Mutating a minibinder against alpha-tubulin N-acetyltransferase

The target is alpha-tubulin N-acetyltransferase from Paraneoptera: MEFNFNINNFFKDEITKVGSRLIPDNFTGDRREVQDCLSKVSYVLTILGEKSARAQGLQKVITSGEKLRNSDHIVYILIDPKGGSKGYGTVLGMLKMGLKHLYVFDTGGNNHEITTKCVLDFYVHESKQRMGLGKKLFEYMLKEEKTEPVHLAIDKPSPKFLSFLNKHYGLQNIIPQMNNFVVFEGFFTGRSFGEDAEENSKLYSSRISNINSTYGNRYKRFVK

The starting binder is: NAWLVFKLEQFRILVKRLENSKGFSDKQAKFFVKELRLYKKQLVKEYRDDDDVSDDFTEALEKAIEEFEKAEKRLRRRGVDLD

This is the structural model for those sequences.
Amino acid sequence: MEFNFNINNFFKDEITKVGSRLIPDNFTGDRREVQDCLSKVSYVLTILGEKSARAQGLQKVITSGEKLRNSDHIVYILIDPKGGSKGYGTVLGMLKMGLKHLYVFDTGGNNHEITTKCVLDFYVHESKQRMGLGKKLFEYMLKEEKTEPVHLAIDKPSPKFLSFLNKHYGLQNIIPQMNNFVVFEGFFTGRSFGEDAEENSKLYSSRISNINSTYGNRYKRFVK
Amino acid sequence: NAWLVFKLEQFRILVKRLENSKGFSDKQAKFFVKELRLYKKQLVKEYRDDDDVSDDFTEALEKAIEEFEKAEKRLRRRGVDLD
Repeated sequence: MEFNFNINNFFKDEITKVGSRLIPDNFTGDRREVQDCLSKVSYVLTILGEKSARAQGLQKVITSGEKLRNSDHIVYILIDPKGGSKGYGTVLGMLKMGLKHLYVFDTGGNNHEITTKCVLDFYVHESKQRMGLGKKLFEYMLKEEKTEPVHLAIDKPSPKFLSFLNKHYGLQNIIPQMNNFVVFEGFFTGRSFGEDAEENSKLYSSRISNINSTYGNRYKRFVK
Repeated sequence: NAWLVFKLEQFRILVKRLENSKGFSDKQAKFFVKELRLYKKQLVKEYRDDDDVSDDFTEALEKAIEEFEKAEKRLRRRGVDLD
């Protein structure tokens, strides 16, 4: 999508990380230039959030400049610096991340009180969704966050996003949750929330046998 | 509404886990039921807010709620305090 200003003045890299300040880390300028950056980045985020909500059929936006400013979340913004009819660049998509304090069920039915990285919003412009740009954006986030796809909780994922995660990362077996987040089998494996997470996994092993087999078969149908 | 369908399928799976809960302690069963009641409330609210819901979905939701109520009754007969 194009804007009536040069987005390259604010987004210096193909992918830019933006927090609650709304000012990219690599932006420099005087007070007036910083205020202009804040205003323009806020507007870009608001338009992206509206397009993301529309693409998902949501009544309320997940992402806006105001919402990000009032949060501890992070948005990764993907651009084409050479895009647009005026050479102002184009914005291609965004990926919003945040830490959430959640109760997360494991495969044995035990509930864990944890703080974990979550995918909160993910949007690539409709005309660009088949060009591998979603994977480029997501893998940039994985490197920056130092995490793996299986270790993320996904806030109310669309069918397209579930298909994306399955296609690119082999994630298909969902552990049912009683919140609006989706986590996959392997969520607790190879990571630490503290000693309690691993010990809880060991402590419930005597209760696993009667639940898992029937459960796994239903997951395969659902993700399809 | 794909999310609504997904939530119903998750609810059905969770109710089945509760039905197969012979390994749950009374404390675990009570907590599971408490959380599943909140999930059901949210699911019903989203169902009521959706103008374009099939009769098949409505029937499946009602069956799932009935199965949850049966599971609650079984736990009460076991002596679990759900109130």

None of these binders has been made or tested, so every structure and outcome here is a computed prediction.

What does Lys7Gln do in the binder's first helix, where Lys7 only grazes the target's Asn180? Predicted affinity is essentially unchanged, and the starting design remains the running best. The binder shifts, but Gln7 meets Asn180 just as lightly, which suggests that the lysine's charge adds little here.

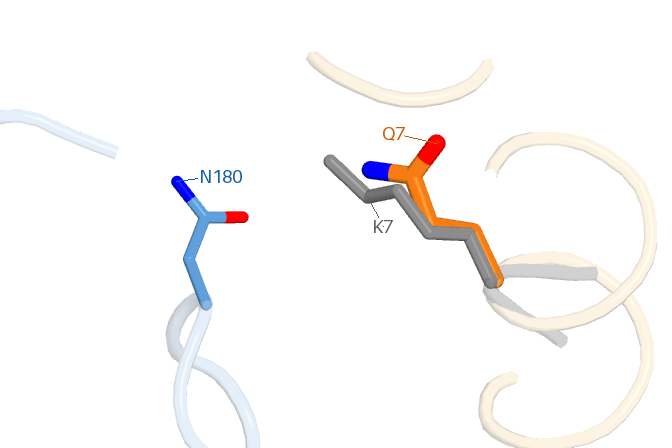
Lys7Gln is shown with the old side chain in gray, the new one in orange and the target's Asn180 in blue. Dashes in these pictures mark polar contacts in a single prediction; a bond that most other predictions lack is treated as absent in the text.

How does Trp3Phe fare, given that Trp3 in the first helix rests against the target's Lys156, Pro157, Asn180 and Val182? The variant comes out behind in the prediction. Phe3 keeps only Lys156, the binder moves, and its Phe31 loses the target's Asn111. The larger indole ring probably spans a patch that a phenyl ring cannot cover.

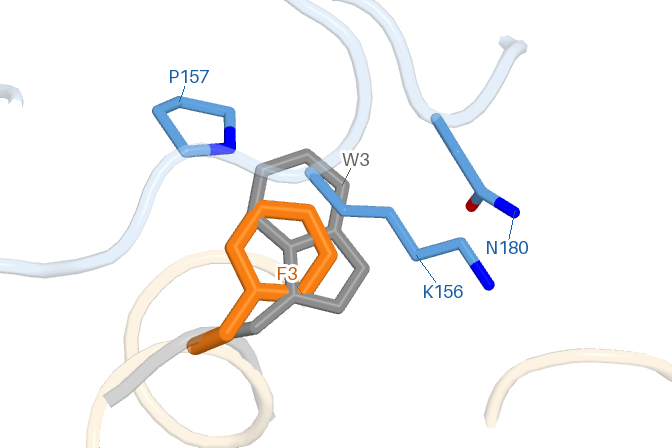
Trp3Phe appears beside target residues Lys156, Pro157 and Asn180, with the old binder overlaid on the new pose.

What follows from Gln10Asn, which shortens a first-helix side chain lying against the target's Pro176? Predicted affinity increases, and this variant becomes the running best. In a shifted pose, Asn10 forms a hydrogen bond to the backbone of the target's Gln177. Being one methylene shorter may place the amide better against this loop.

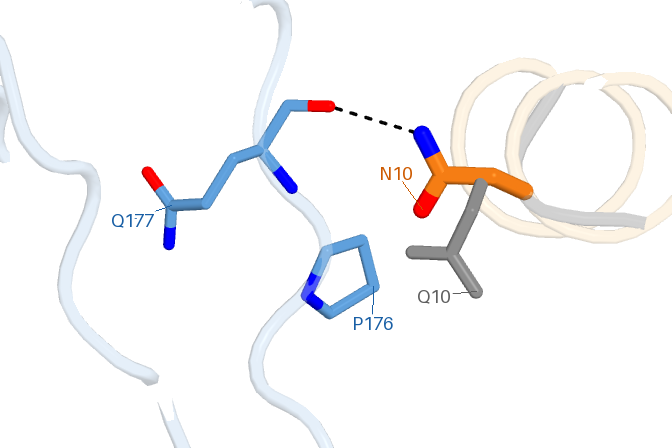
Gln10Asn is drawn with target residues Pro176 and Gln177, the old binder superimposed on the new pose.

What about Leu14His+Gln28Arg? Leu14 in the first helix touches the target's Pro176 and Met178, while Gln28 in the second currently lies against the target's Tyr204 and Ile208. The pair comes out ahead in the prediction and is carried forward. His14 keeps the leucine's partners, adds the target's Phe105 and hydrogen-bonds to the Pro176 backbone, while Arg28 bonds to the backbone of the target's Gly109.

As the binder resettles, its Lys7, Phe31 and Tyr39 engage the target's Asn180, Tyr103 and Asn179, respectively. Its Asn10 gives up the bond to Gln177, and its Ala2 and Glu35 ease away from the target's Pro159 and Met178. Histidine plausibly suits this loop by offering both a flat ring and polar nitrogens, but neither mutation can be credited alone.

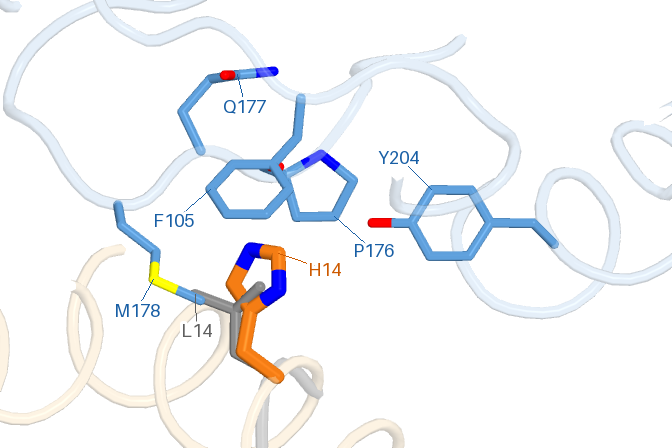
Leu14His is shown among target residues Phe105, Pro176, Gln177, Met178 and Tyr204, with the old binder overlaid on the new pose.

How does Val5Ile+Glu46Asn compare, when Val5 in the first helix has no lasting target contact and Glu46 in the second only brushes the target's Asn180? Predicted affinity decreases, so the pair is dropped. The pose shifts, Ile5 just reaches the target's Phe222, and Asn46 has no regular partner. These marginal contacts do not explain the loss.

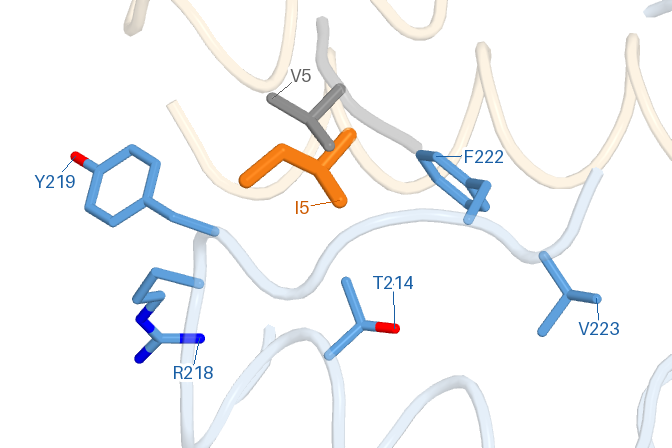
Val5Ile appears with target residues Thr214, Arg218, Tyr219, Phe222 and Val223.

What happens with Lys7Gln+Leu43Ile, now that Lys7 hydrogen-bonds to the target's Asn180, while Leu43 in the second helix has no consistent target contact? Predicted affinity increases, and both mutations join the running best. Gln7 only skims Asn180 and Ile43 stays off the target, but the binder's Gln42 gains a hydrogen bond to Asn180. That exchange of partners may help. Lys7Gln alone makes no difference in the starting design, so the gain could depend on Ile43, the combination or the mutations adopted since.

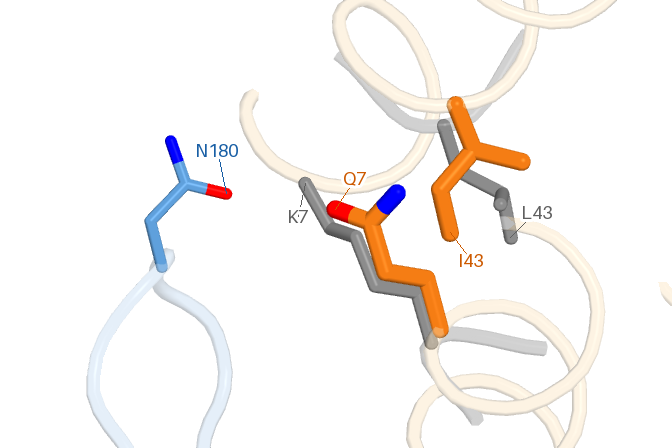
Lys7Gln+Leu43Ile is drawn with the target's Asn180.

What is the effect of Phe6Trp+Gln42Thr? Phe6 in the first helix nestles against the target's Ile174, Val182 and Tyr215, and Gln42 in the second holds that bond to Asn180. This variant falls far behind in the prediction and is set aside. The binder shifts, Trp6 retains only Ile174, and Thr42 makes no stable contact. Tryptophan may be too bulky for the hydrophobic patch and threonine too short to reach Asn180, though their effects cannot be separated.

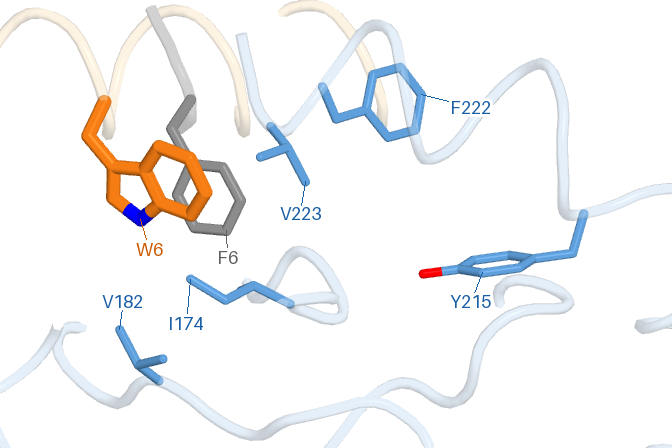
Phe6Trp is shown among target residues Ile174, Val182, Tyr215, Phe222 and Val223.

Where does Ile13Val+Ser25Pro land, with Ile13 in the first helix leaning on the target's Pro176 and Ser25 in a binder loop lacking a target partner? It comes out about level in the prediction, and the running best stands. Val13 still reaches Pro176, and Pro25 remains clear of the target. A smaller branched side chain seems sufficient at position 13.

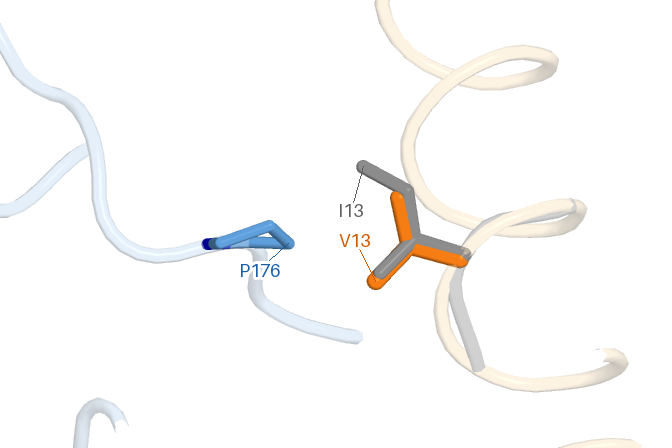
Ile13Val appears beside the target's Pro176, with the old binder overlaid on the new pose.

What does Ala2Arg+Tyr39Gln bring? Ala2, early in the first helix, lightly touches the target's Tyr215, and Tyr39 in the second covers the target's Met178 and Asn179. Predicted affinity decreases, and neither mutation is kept. Arg2 makes only glancing contact with the target's Pro159 and Tyr215, while Gln39 holds Met178 but loses Asn179.

Elsewhere, the binder's Gln7 and Glu35 engage the target's Asn180 and Met178. However, its Arg17 lets go of the target's Thr107 and Gly109, and its Arg28 loses the bond it makes to the target's Asn110 in the running best. The missing aromatic surface and these distant losses may together outweigh the gains.

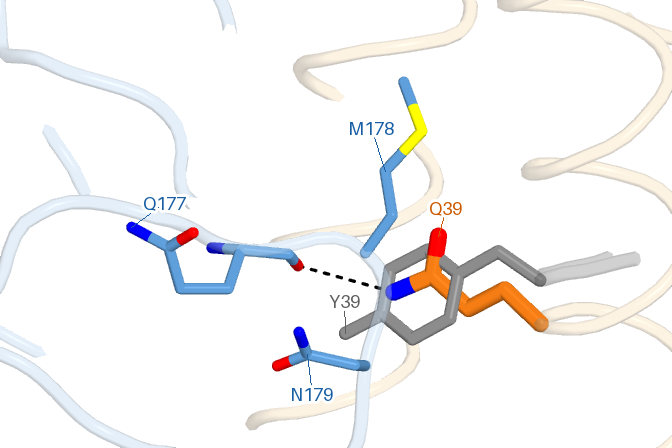
Tyr39Gln is drawn with target residues Gln177, Met178 and Asn179.

How does the binder respond to Glu35Met, at a second-helix position that only grazes the target's Met178? Predicted affinity decreases sharply, leaving the running best in place. Met35 lies against the target's Phe105, Pro176, Gln177 and Met178, but the binder sits in a different pose. The methionine may compete for surface that the binder's His14 and Phe32 already occupy, so that one residue gains contacts at the expense of the whole arrangement.

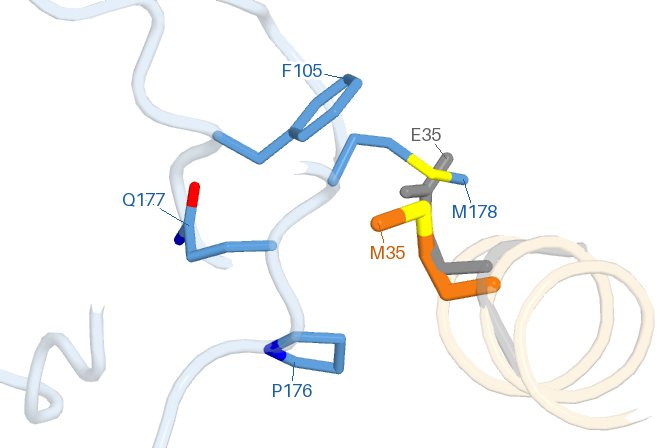
Glu35Met is shown with target residues Phe105, Pro176, Gln177 and Met178, the old binder superimposed on the new pose.

What comes of Phe6Tyr+Asn10Ile, where Phe6 sits on the target's Ile174, Val182 and Tyr215, and Asn10 now rests on the target's Pro176? The pair comes out behind in the prediction and is not adopted. Tyr6 loses Ile174, while Ile10 keeps Pro176. The binder's His14 leaves the target's Phe105 and moves its backbone bond from Pro176 to Gln177. The binder's Arg17 also loses its bond to the target's Thr107, although its Trp3 and Arg28 gain bonds to the target's Asn180 and Gly108. Either the added hydroxyl or the branched isoleucine could be unsettling the first helix's fit.

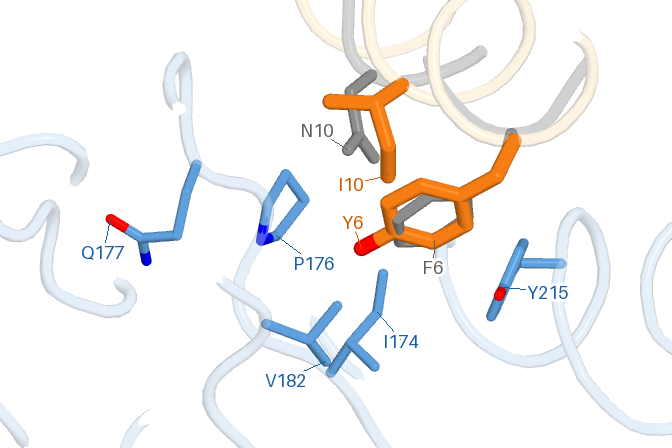
Phe6Tyr+Asn10Ile appears with target residues Ile174, Pro176, Gln177, Val182 and Tyr215.

And Glu9Thr+Asn10Phe, which replaces a first-helix glutamate with no regular target partner and the asparagine on the target's Pro176? Predicted affinity decreases greatly, and the variant is discarded. The binder cannot be placed reliably, so its new contacts are unknown. A phenyl ring may crowd the target's loop, consistent with asparagine being favored over the longer glutamine, but Glu9Thr could also contribute.

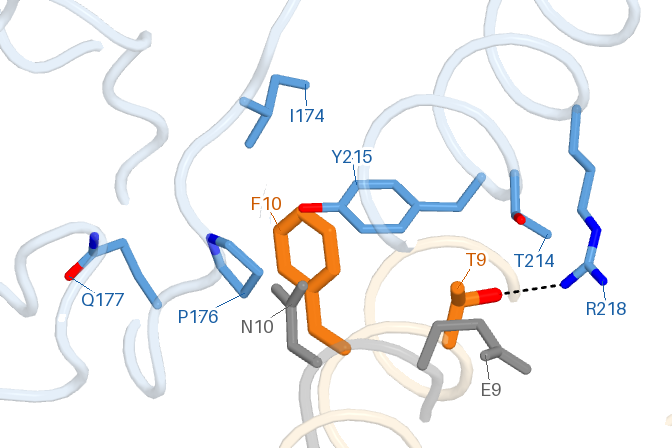
Glu9Thr+Asn10Phe is drawn with target residues Ile174, Pro176, Gln177, Thr214, Tyr215 and Arg218.

What does Gln42Arg do to a second helix that hydrogen-bonds through Gln42 to the target's Asn180? Predicted affinity holds roughly steady, so the running best keeps its glutamine. Arg42 bonds instead to the backbone of the target's Met178, while the binder's Gln7 bonds to the target's Asn180 and Asn179 backbone. One polar network appears to replace another of similar worth.

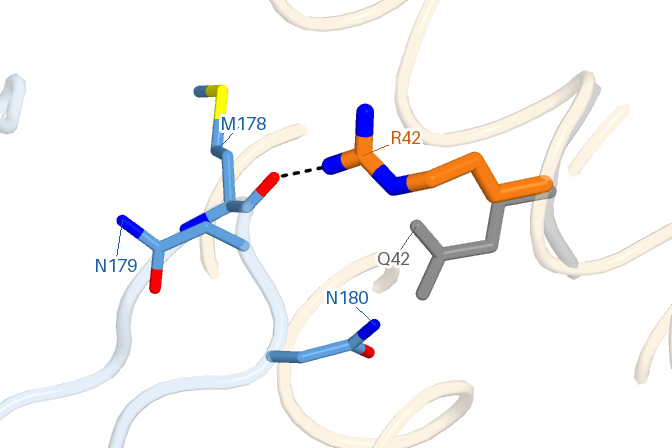
Gln42Arg is shown beside target residues Met178, Asn179 and Asn180.

How does Gln7Tyr+Asn10Ile turn out, with Gln7 skimming the target's Asn180 and Asn10 against the target's Pro176? The prediction puts it far behind, and it is not kept. No dependable pose emerges to explain why. Both variants carrying Ile10 lose ground, which casts suspicion on that residue, though it is never tried alone and a bulky Tyr7 may be costly too.

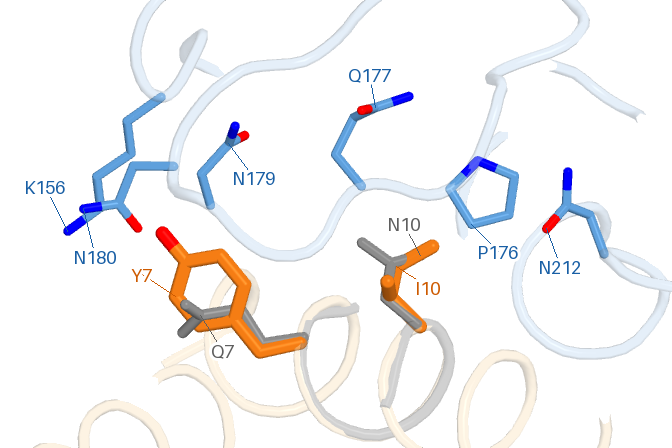
Gln7Tyr+Asn10Ile is overlaid on the earlier design's pose, with target residues Lys156, Pro176, Gln177, Asn179, Asn180 and Asn212.

What results from Phe6Gly+His14Asn? Phe6 contacts the target's Ile174, Val182 and Tyr215, while His14 touches the target's Phe105, Pro176 and Met178 and bonds to the Pro176 backbone. Predicted affinity decreases steeply, and the running best is unchanged. The binder's placement is too uncertain to read contacts from. Removing both rings probably strips away important packing, and glycine may also loosen the helix.

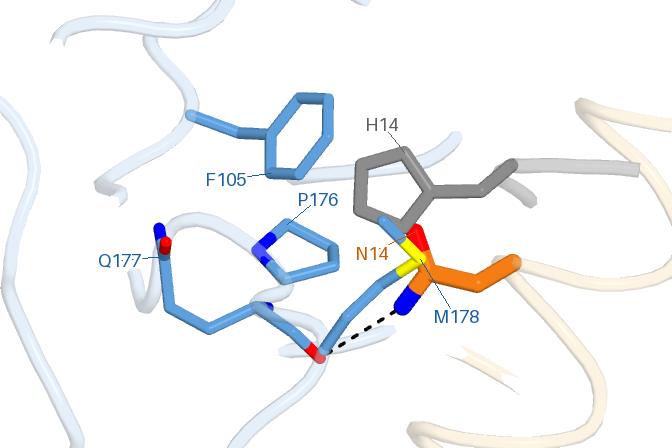
His14Asn appears with target residues Phe105, Pro176, Gln177 and Met178.

The best design overall carries Lys7Gln+Gln10Asn+Leu14His+Gln28Arg+Leu43Ile and comes out far ahead of the start in the prediction, with a confidently modelled interface. Its sequence is: NAWLVFQLENFRIHVKRLENSKGFSDKRAKFFVKELRLYKKQIVKEYRDDDDVSDDFTEALEKAIEEFEKAEKRLRRRGVDLD

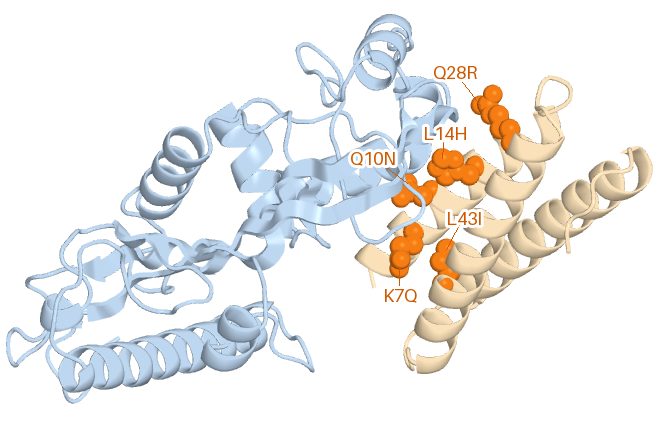
The whole final complex is shown with the target in pale blue, the binder in pale orange and the side chains that differ from the start as orange spheres.

Against this target, the predictions favor two helices that gather around the loop from Ile174 to Val182. On the binder's first helix, they favor tryptophan at position 3 to span the target's Lys156, Pro157, Asn180 and Val182, and a compact asparagine at 10 beside the target's Pro176. Paired mutations also point, less directly, to phenylalanine at 6 for the hydrophobic patch, isoleucine or valine at 13, and histidine at 14 for both packing and a backbone hydrogen bond.

On the second helix, the modelled interface places the binder's Phe32, Leu36 and Tyr39 around the target's Met178, and its Phe31 on the target's Tyr103 and Asn111, though of these binder residues only Tyr39 is varied. Long polar side chains serve the edges, with arginines at binder positions 17 and 28 bonding to the target's Thr107 and Asn110, and glutamine or arginine at 42 reaching the central loop. The predictions disfavor a smaller ring at 3, methionine at 35, and the combinations that replace the binder's Phe6 or Tyr39 or put a bulky hydrophobic residue at 10.